User: A lone phenylalanine sits on one helix of my target, a chorismate mutase domain-containing protein from Chloroflexota. How does this minibinder meet the surface around it?

Target: MSGDPAARLAEIRGEIDRIDSELLKLLEERTNFALEAGAAKAALGRPVHDPEREAQQLARISARGAGALSPEDLRALWELLMAATRRAESQE

Starting binder: SERSEFLREIFDELEARFRKAEAEDGDEETYEQLRKGFRGLRKALRHNGMDELAERAKEAAREVAREM

Folding the sequences together gives this model.
């Protein structure tokens, strides 16, 4: 590895880009499983939107943590993911 | 595949519940949940390359909406 700070920065940015690609794949997979779960709930005669389950998930994510990311930021991220899924279920 | 078969089973159950709701004069809430179910399933089916069944799910969601 180069000791040059500029080369080290470029390497770090490359790792972040790689991780972003992995995150996008996981987000896509997560979203499709969430949609599938909603369909399964409807097939069972249950409401697609499940606020108690969502609250449990938010609590679990906040409590587990992710290092330097604050619990408040983690909660906001998961709230957005869940809202996006609910929008996908309500549209079209 | 096992996943494809599972998704087809969900579709069949949604369709069965829709036909039951029609026969029993189901309420608005029941139809709303079925429509959401078909819309979500359509997207999952397309993600899994099951385009023909996804089109059937799209049509089913439209049919449910007409009952509302």
């Amino acid at each position: 590895m180069s000791g040059d700070p500029a080369a080290r920065l470029a390497e770090i940015r490359g790792e972040i880009d790689r991780i972003d690609s992995e995150l996008l794949k996981l987000l896509e997979e997560r979203t499709n499983f969430a949609l599938e779960a909603g369909a399964a709930k409807a097939a069972l005669g249950r409401p697609v939107h499940d606020p108690e389950r969502e609250a449990q998930q938010l609590a679990r994510i906040s409590a587990r943590g992710a290092g330097a990311l604050s619990p408040e930021d983690l909660r906001a991220l998961w709230e957005l993911l869940m809202a996006a899924t609910r929008r996908a279920e309500s549209q079209e | 595949s096992e996943r494809s078969e599972f998704l087809r089973e969900i579709f069949d159950e949604l369709e069965a519940r829709f036909r039951k709701a029609e026969a029993e004069d189901g309420d608005e809430e029941t139809y709303e949940q079925l429509r959401k179910g078909f819309r979500g399933l359509r997207k999952a089916l397309r993600h899994n390359g099951m385009d023909e069944l996804a089109e059937r799910a799209k049509e089913a969601a439209r049919e449910v909406a007409r009952e509302m």

Reply: All structures and outcomes here are computed, not measured, and real binding may differ. Binder Arg3 rests against that residue, target Phe33, and forms a salt bridge with target Glu36. The binder's first helix continues over an alanine-rich patch, while its second reaches the adjoining loop and the target's C-terminus. Each round mutates the parent, the best binder so far.

User: Do Glu13 to Ile, Leu34 to Val and Gly37 to Phe hurt or help binding?

Reply: They hurt predicted binding badly. Binder Gly37 skims target Ala39, Ala42 and Val48, so a ring may not fit, though no reliable pose emerges to show this.

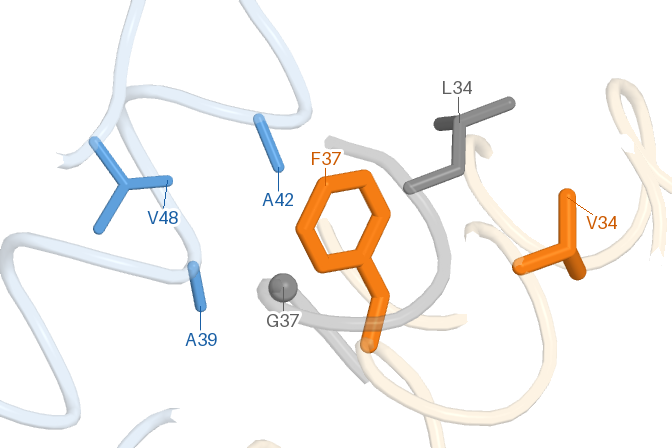
Gly37 to Phe and Leu34 to Val near target Ala39, Ala42 and Val48, with old side chains gray, new ones orange and target residues blue. These views use one predicted model apiece and draw its polar contacts as dashes; the text counts only contacts that most of the models share.

User: Is binding preserved with Arg17 to Met, Gln33 to Leu and Leu34 to Glu?

Reply: No, it is predicted to fall sharply. Binder Gln33 hydrogen-bonds to the backbone of target Val48, which leucine's side chain cannot do. The variant's placement is uncertain, and any of these mutations could contribute.

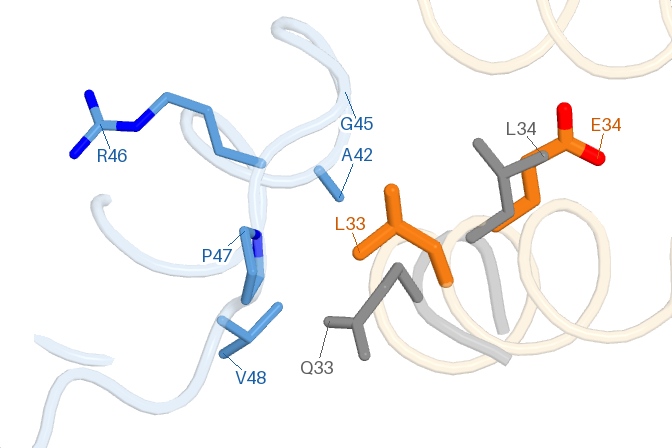
Gln33 to Leu and Leu34 to Glu beside target Ala42, Pro47 and Val48.

User: Would Arg3 to Asn, Lys36 to Gly and Lys43 to Ser loosen the grip?

Reply: Yes, the modelled grip loosens greatly. The original side chains lie against target Phe33, Val48 and Leu35, respectively. Shortening them probably removes that support and the Glu36 salt bridge, but no dependable pose confirms it.

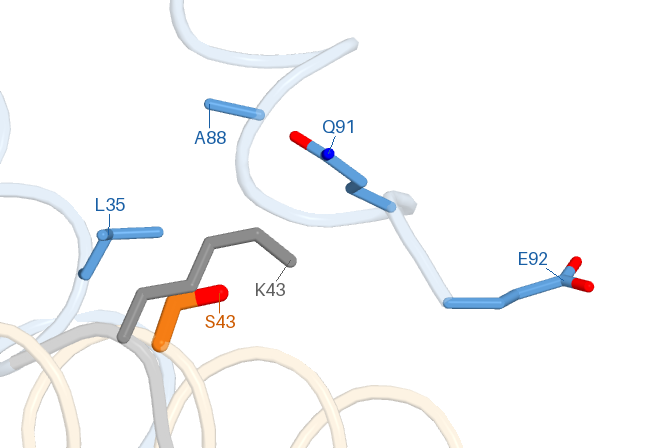
Lys43 to Ser near target Leu35, Ala88 and Gln91.

User: Do Phe6 to Tyr, Ile10 to Thr and Gln33 to Glu make a poorer binder than the parent?

Reply: Yes, a poorer one in the prediction. Binder Ile10 covers target Ala39 and Ala40, whose methyl groups may suit polar threonine less well. The new contacts are unresolved.

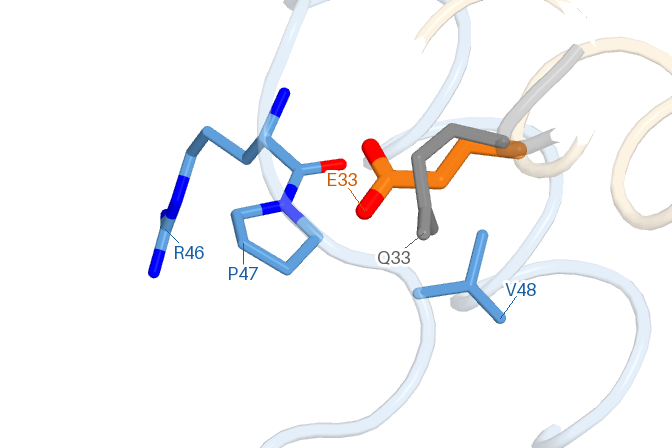
Gln33 to Glu beside target Arg46, Pro47 and Val48.

User: Do Glu13 to Arg, Gly37 to Ala and Ala44 to Leu help or hurt?

Reply: They hurt computed binding. Binder Gly37 and Ala44 only graze the target, the latter at Asn32. Larger residues may crowd these spots, although without a trustworthy pose that remains a guess.

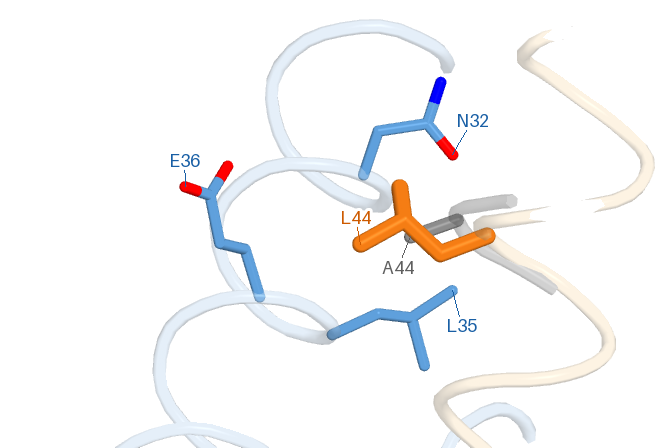
Ala44 to Leu near target Asn32, Leu35 and Glu36.

User: Does binding survive Gly37 to Glu, Arg39 to Tyr and Lys43 to Arg?

Reply: It is expected to be much reduced. In the parent, Arg39 hydrogen-bonds to the target backbone at Ser90, and Lys43 at Ala88 and Gln91. The variant finds no convincing position, perhaps because it disturbs these bonds or puts a charge where glycine fits.

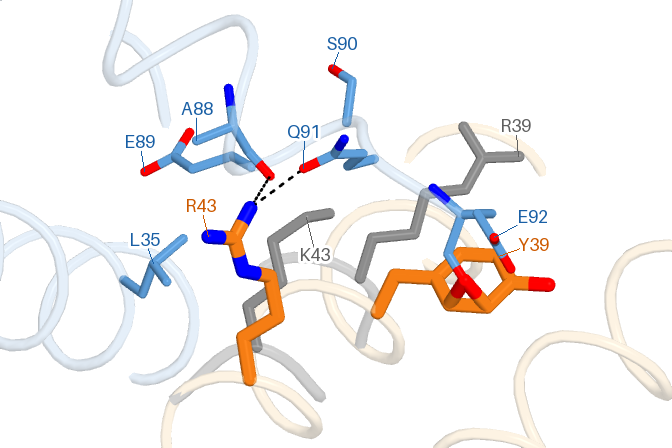
Lys43 to Arg and Arg39 to Tyr near target Leu35 and Ala88 through Glu92.

User: Would the binder lose grip with Arg3 to Asn, Phe6 to Lys and Leu41 to Trp?

Reply: Yes, much of its predicted grip goes. Binder Leu41 sits against target Ala39, where tryptophan may be too bulky, and asparagine lacks the charge to pair with target Glu36. The modelled complex is too uncertain to separate these explanations.

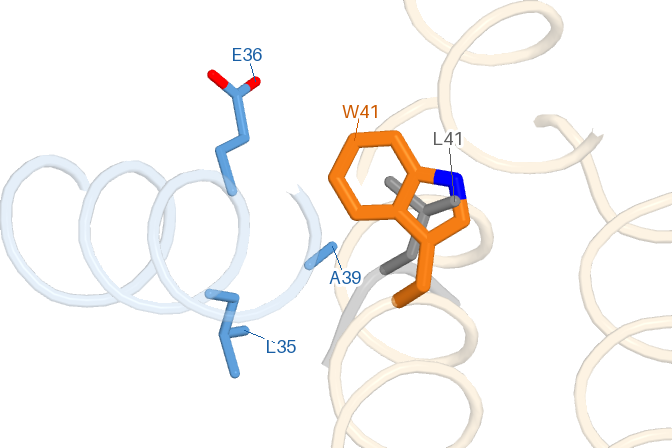
Leu41 to Trp facing target Leu35, Glu36 and Ala39.

User: Is the variant with Lys43 to Leu and His47 to Tyr a poorer binder?

Reply: No, it is predicted to bind better, and becomes the parent. Binder Leu43 still meets target Leu35 and Ala88, and Tyr47 still meets target Glu28 and Asn32. Both positions give up their hydrogen bonds, while binder Arg39 gains one to the backbone of target Gln91. Leucine plausibly suits its nonpolar neighbours better than lysine, but either mutation could supply the gain.

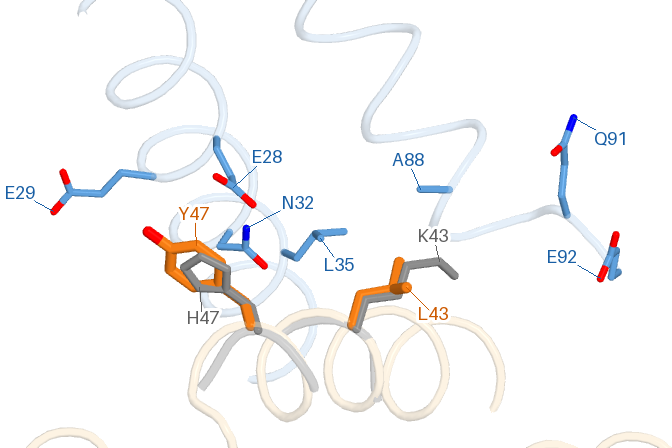
Lys43 to Leu and His47 to Tyr near target Glu28, Asn32, Leu35 and Ala88.

User: Do Leu7 to Phe, Glu13 to Arg and Gly40 to Tyr hurt or help this parent?

Reply: They hurt its modelled binding. Binder Tyr40 presses against target Leu35, Gly38, Ala39, Val48 and Glu89, where glycine makes little contact. However, binder Gln33 shifts off target Pro47 and Val48, and binder Lys36 also leaves Val48. The ring seems to displace the existing hold on the loop.

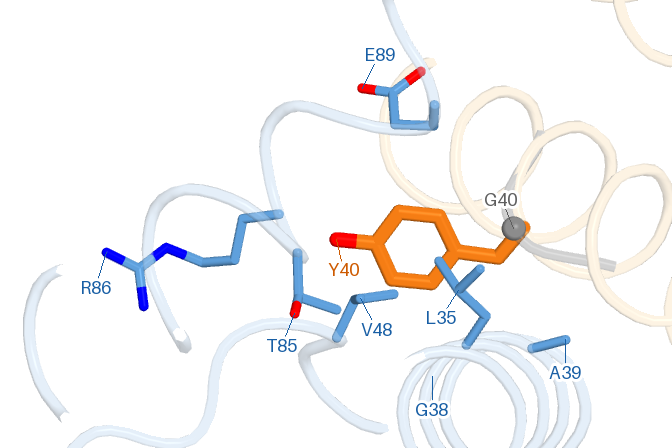
Gly40 to Tyr among target Leu35, Gly38, Ala39, Val48 and Glu89.

User: Is binding preserved with Glu13 to Met and Arg17 to Ala?

Reply: No, predicted binding drops steeply. Binder Arg17 lies along target Ala43, Leu44 and Gly45, hydrogen-bonding to the backbone of the first two, whereas alanine merely brushes Ala43. Binder Met13 keeps glutamate's contact with Ala43, so losing arginine's hold on this helix end is the likelier cause.

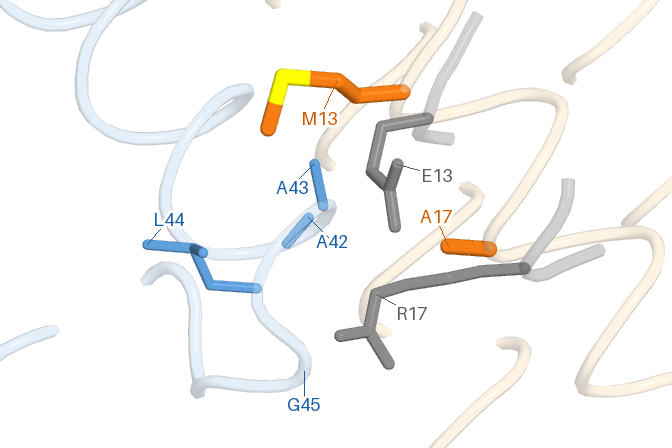
Arg17 to Ala and Glu13 to Met beside target Ala42 through Gly45.

User: Would Ile10 to Val, Gln33 to Asn and Arg42 to Lys weaken the grip?

Reply: No, it is expected to tighten, and all three carry forward. Binder Asn33 keeps the contacts with target Pro47 and Val48 and adds a hydrogen bond to the backbone of Arg46. Binder Val10 still covers target Ala39 and Ala40, and Lys42 just reaches target Glu92. The shorter amide may fit the loop better, though its effect is not isolated.

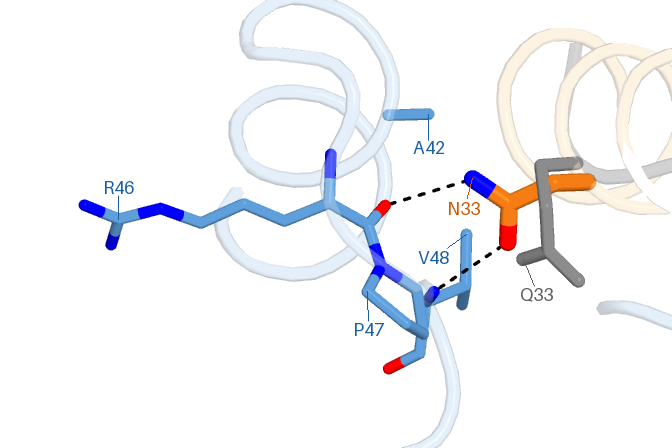
Gln33 to Asn beside target Arg46, Pro47 and Val48.

User: Do Leu7 to Tyr, Leu41 to Met and Leu43 to Phe give a poorer binder?

Reply: Yes, far poorer by prediction. Each keeps its neighbours, and new hydrogen bonds join binder Tyr7 to target Glu36 and binder Arg35 to target Ser90. Yet binder Val10 loses target Ala40, and binder Arg39 loses its bond to Ser90. The replacements may seat the helices less well, but the contacts hardly explain so large a drop.

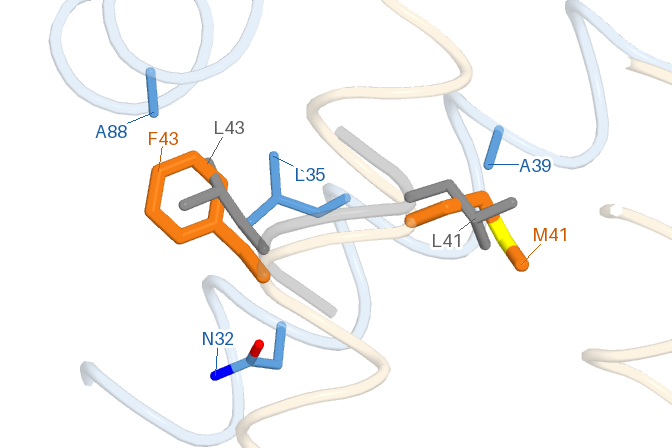
Leu43 to Phe and Leu41 to Met near target Leu35, Ala39 and Ala88.

User: Do Val10 to Met, Leu14 to Val and Leu41 to Val help or hurt?

Reply: They hurt computed binding severely. The parent's side chains together cover target Ala39, Ala40, Ala42 and Ala43. Such a flat patch probably demands well-matched shapes, though the variant cannot be placed reliably.

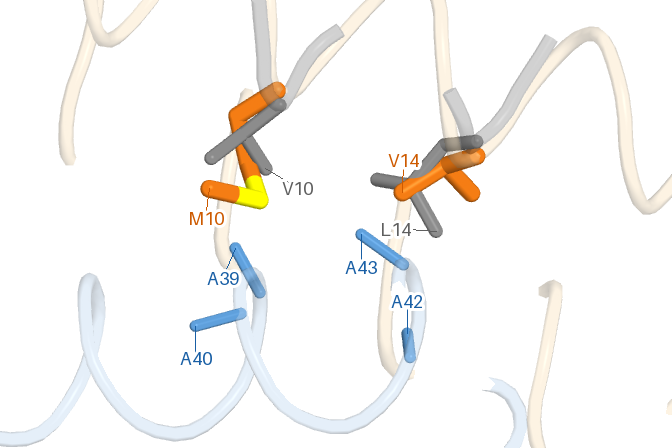
Val10 to Met and Leu14 to Val over target Ala39, Ala40, Ala42 and Ala43.

User: Is binding preserved with Glu22 to Val, Arg39 to Asn and Met68 to Gln?

Reply: Preserved and improved in the prediction, making this the parent. Binder Arg39 stretches along the target's tail, bonding to Ser90 and pairing with Glu92. Asn39 instead hydrogen-bonds to the backbone of target Glu89 and Gln91, while binder Arg35 takes over Ser90. This network may explain the gain, though binder Val22 and Gln68, which make no lasting target contact, could act indirectly.

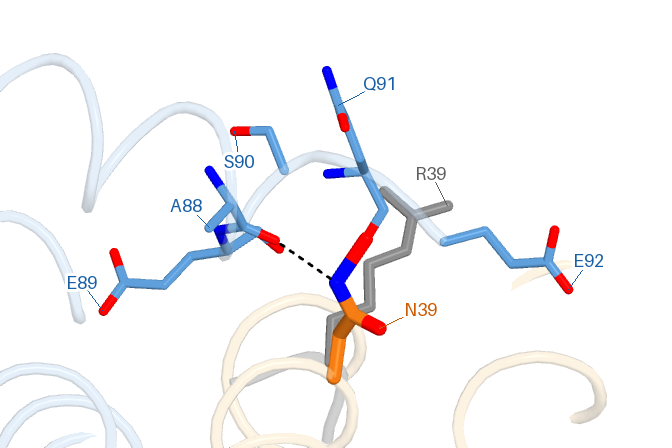
Arg39 to Asn beside target Ala88 through Glu92.

User: Would Lys36 to Ala and Gly40 to Tyr cost any grip?

Reply: Yes, the modelled grip becomes far looser. Binder Tyr40 again lodges among target Leu35, Ala39 and Val48, while Ala36 keeps target Val48 but loses Glu89. Hydrogen bonds from binder Arg35 to target Ser90 and binder Asn39 to target Gln91 disappear. The ring may again disrupt its neighbours, with the lost lysine possibly contributing.

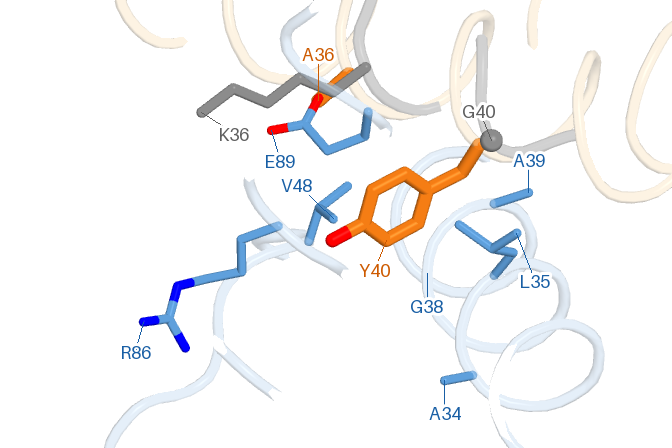
Gly40 to Tyr and Lys36 to Ala near target Leu35, Ala39, Val48 and Glu89.

User: Is the variant with Arg3 to Ile, Arg35 to Asn and Asn39 to Lys poorer than the parent?

Reply: Yes, it is predicted to bind far worse. Binder Ile3 loses target Phe33 and the Glu36 salt bridge, and binder Asn35 has no stable target contact. Binder Lys39 lies along the tail, trading bonds to the backbone of target Glu89 and Gln91 for one to Ser90. Both parts of the interface probably suffer.

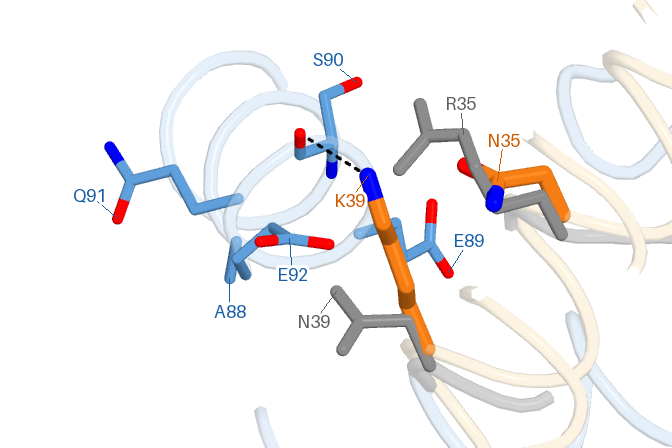
Asn39 to Lys and Arg35 to Asn beside target Ala88 through Glu92.

User: Which design comes out best?

Reply: The one from round fourteen: SERSEFLREVFDELEARFRKAVAEDGDEETYENLRKGFNGLKLALRYNGMDELAERAKEAAREVAREQ

It carries Ile10 to Val, Glu22 to Val, Gln33 to Asn, Arg39 to Asn, Arg42 to Lys, Lys43 to Leu, His47 to Tyr and Met68 to Gln. It is predicted to bind far better than the start, with a confidently modelled interface that also pairs binder Arg62 with target Glu92.

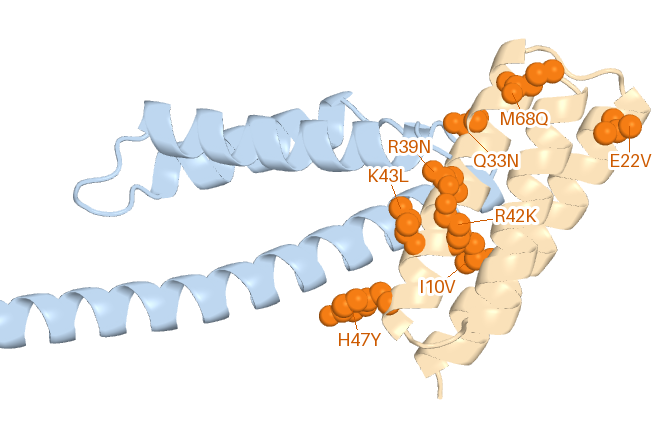
The final complex, with the target pale blue, the binder pale orange and side chains that differ from the start as orange spheres.

User: What does this target want from a binder?

Reply: The mutations come in groups, so individual preferences are inferred. The predictions favor aliphatic side chains on the nonpolar surface: binder Val10, Leu14 and Leu41 over the alanines, and Leu43 against target Leu35 and Ala88. Nearby, binder Tyr47 covers target Glu28 and Asn32.

Around these, they favor hydrogen bonds to exposed target backbone, from binder Arg17 at the helix end, Asn33 at the loop, and Arg35 and Asn39 at the tail. Binder Arg3 supplies reach and charge for target Phe33 and Glu36, and binder Lys36 spans target Val48 and Glu89.

They disfavor designs that shorten those arginines, replace Leu41, or enlarge binder Gly37 or Gly40, even when a bigger side chain touches more of the target.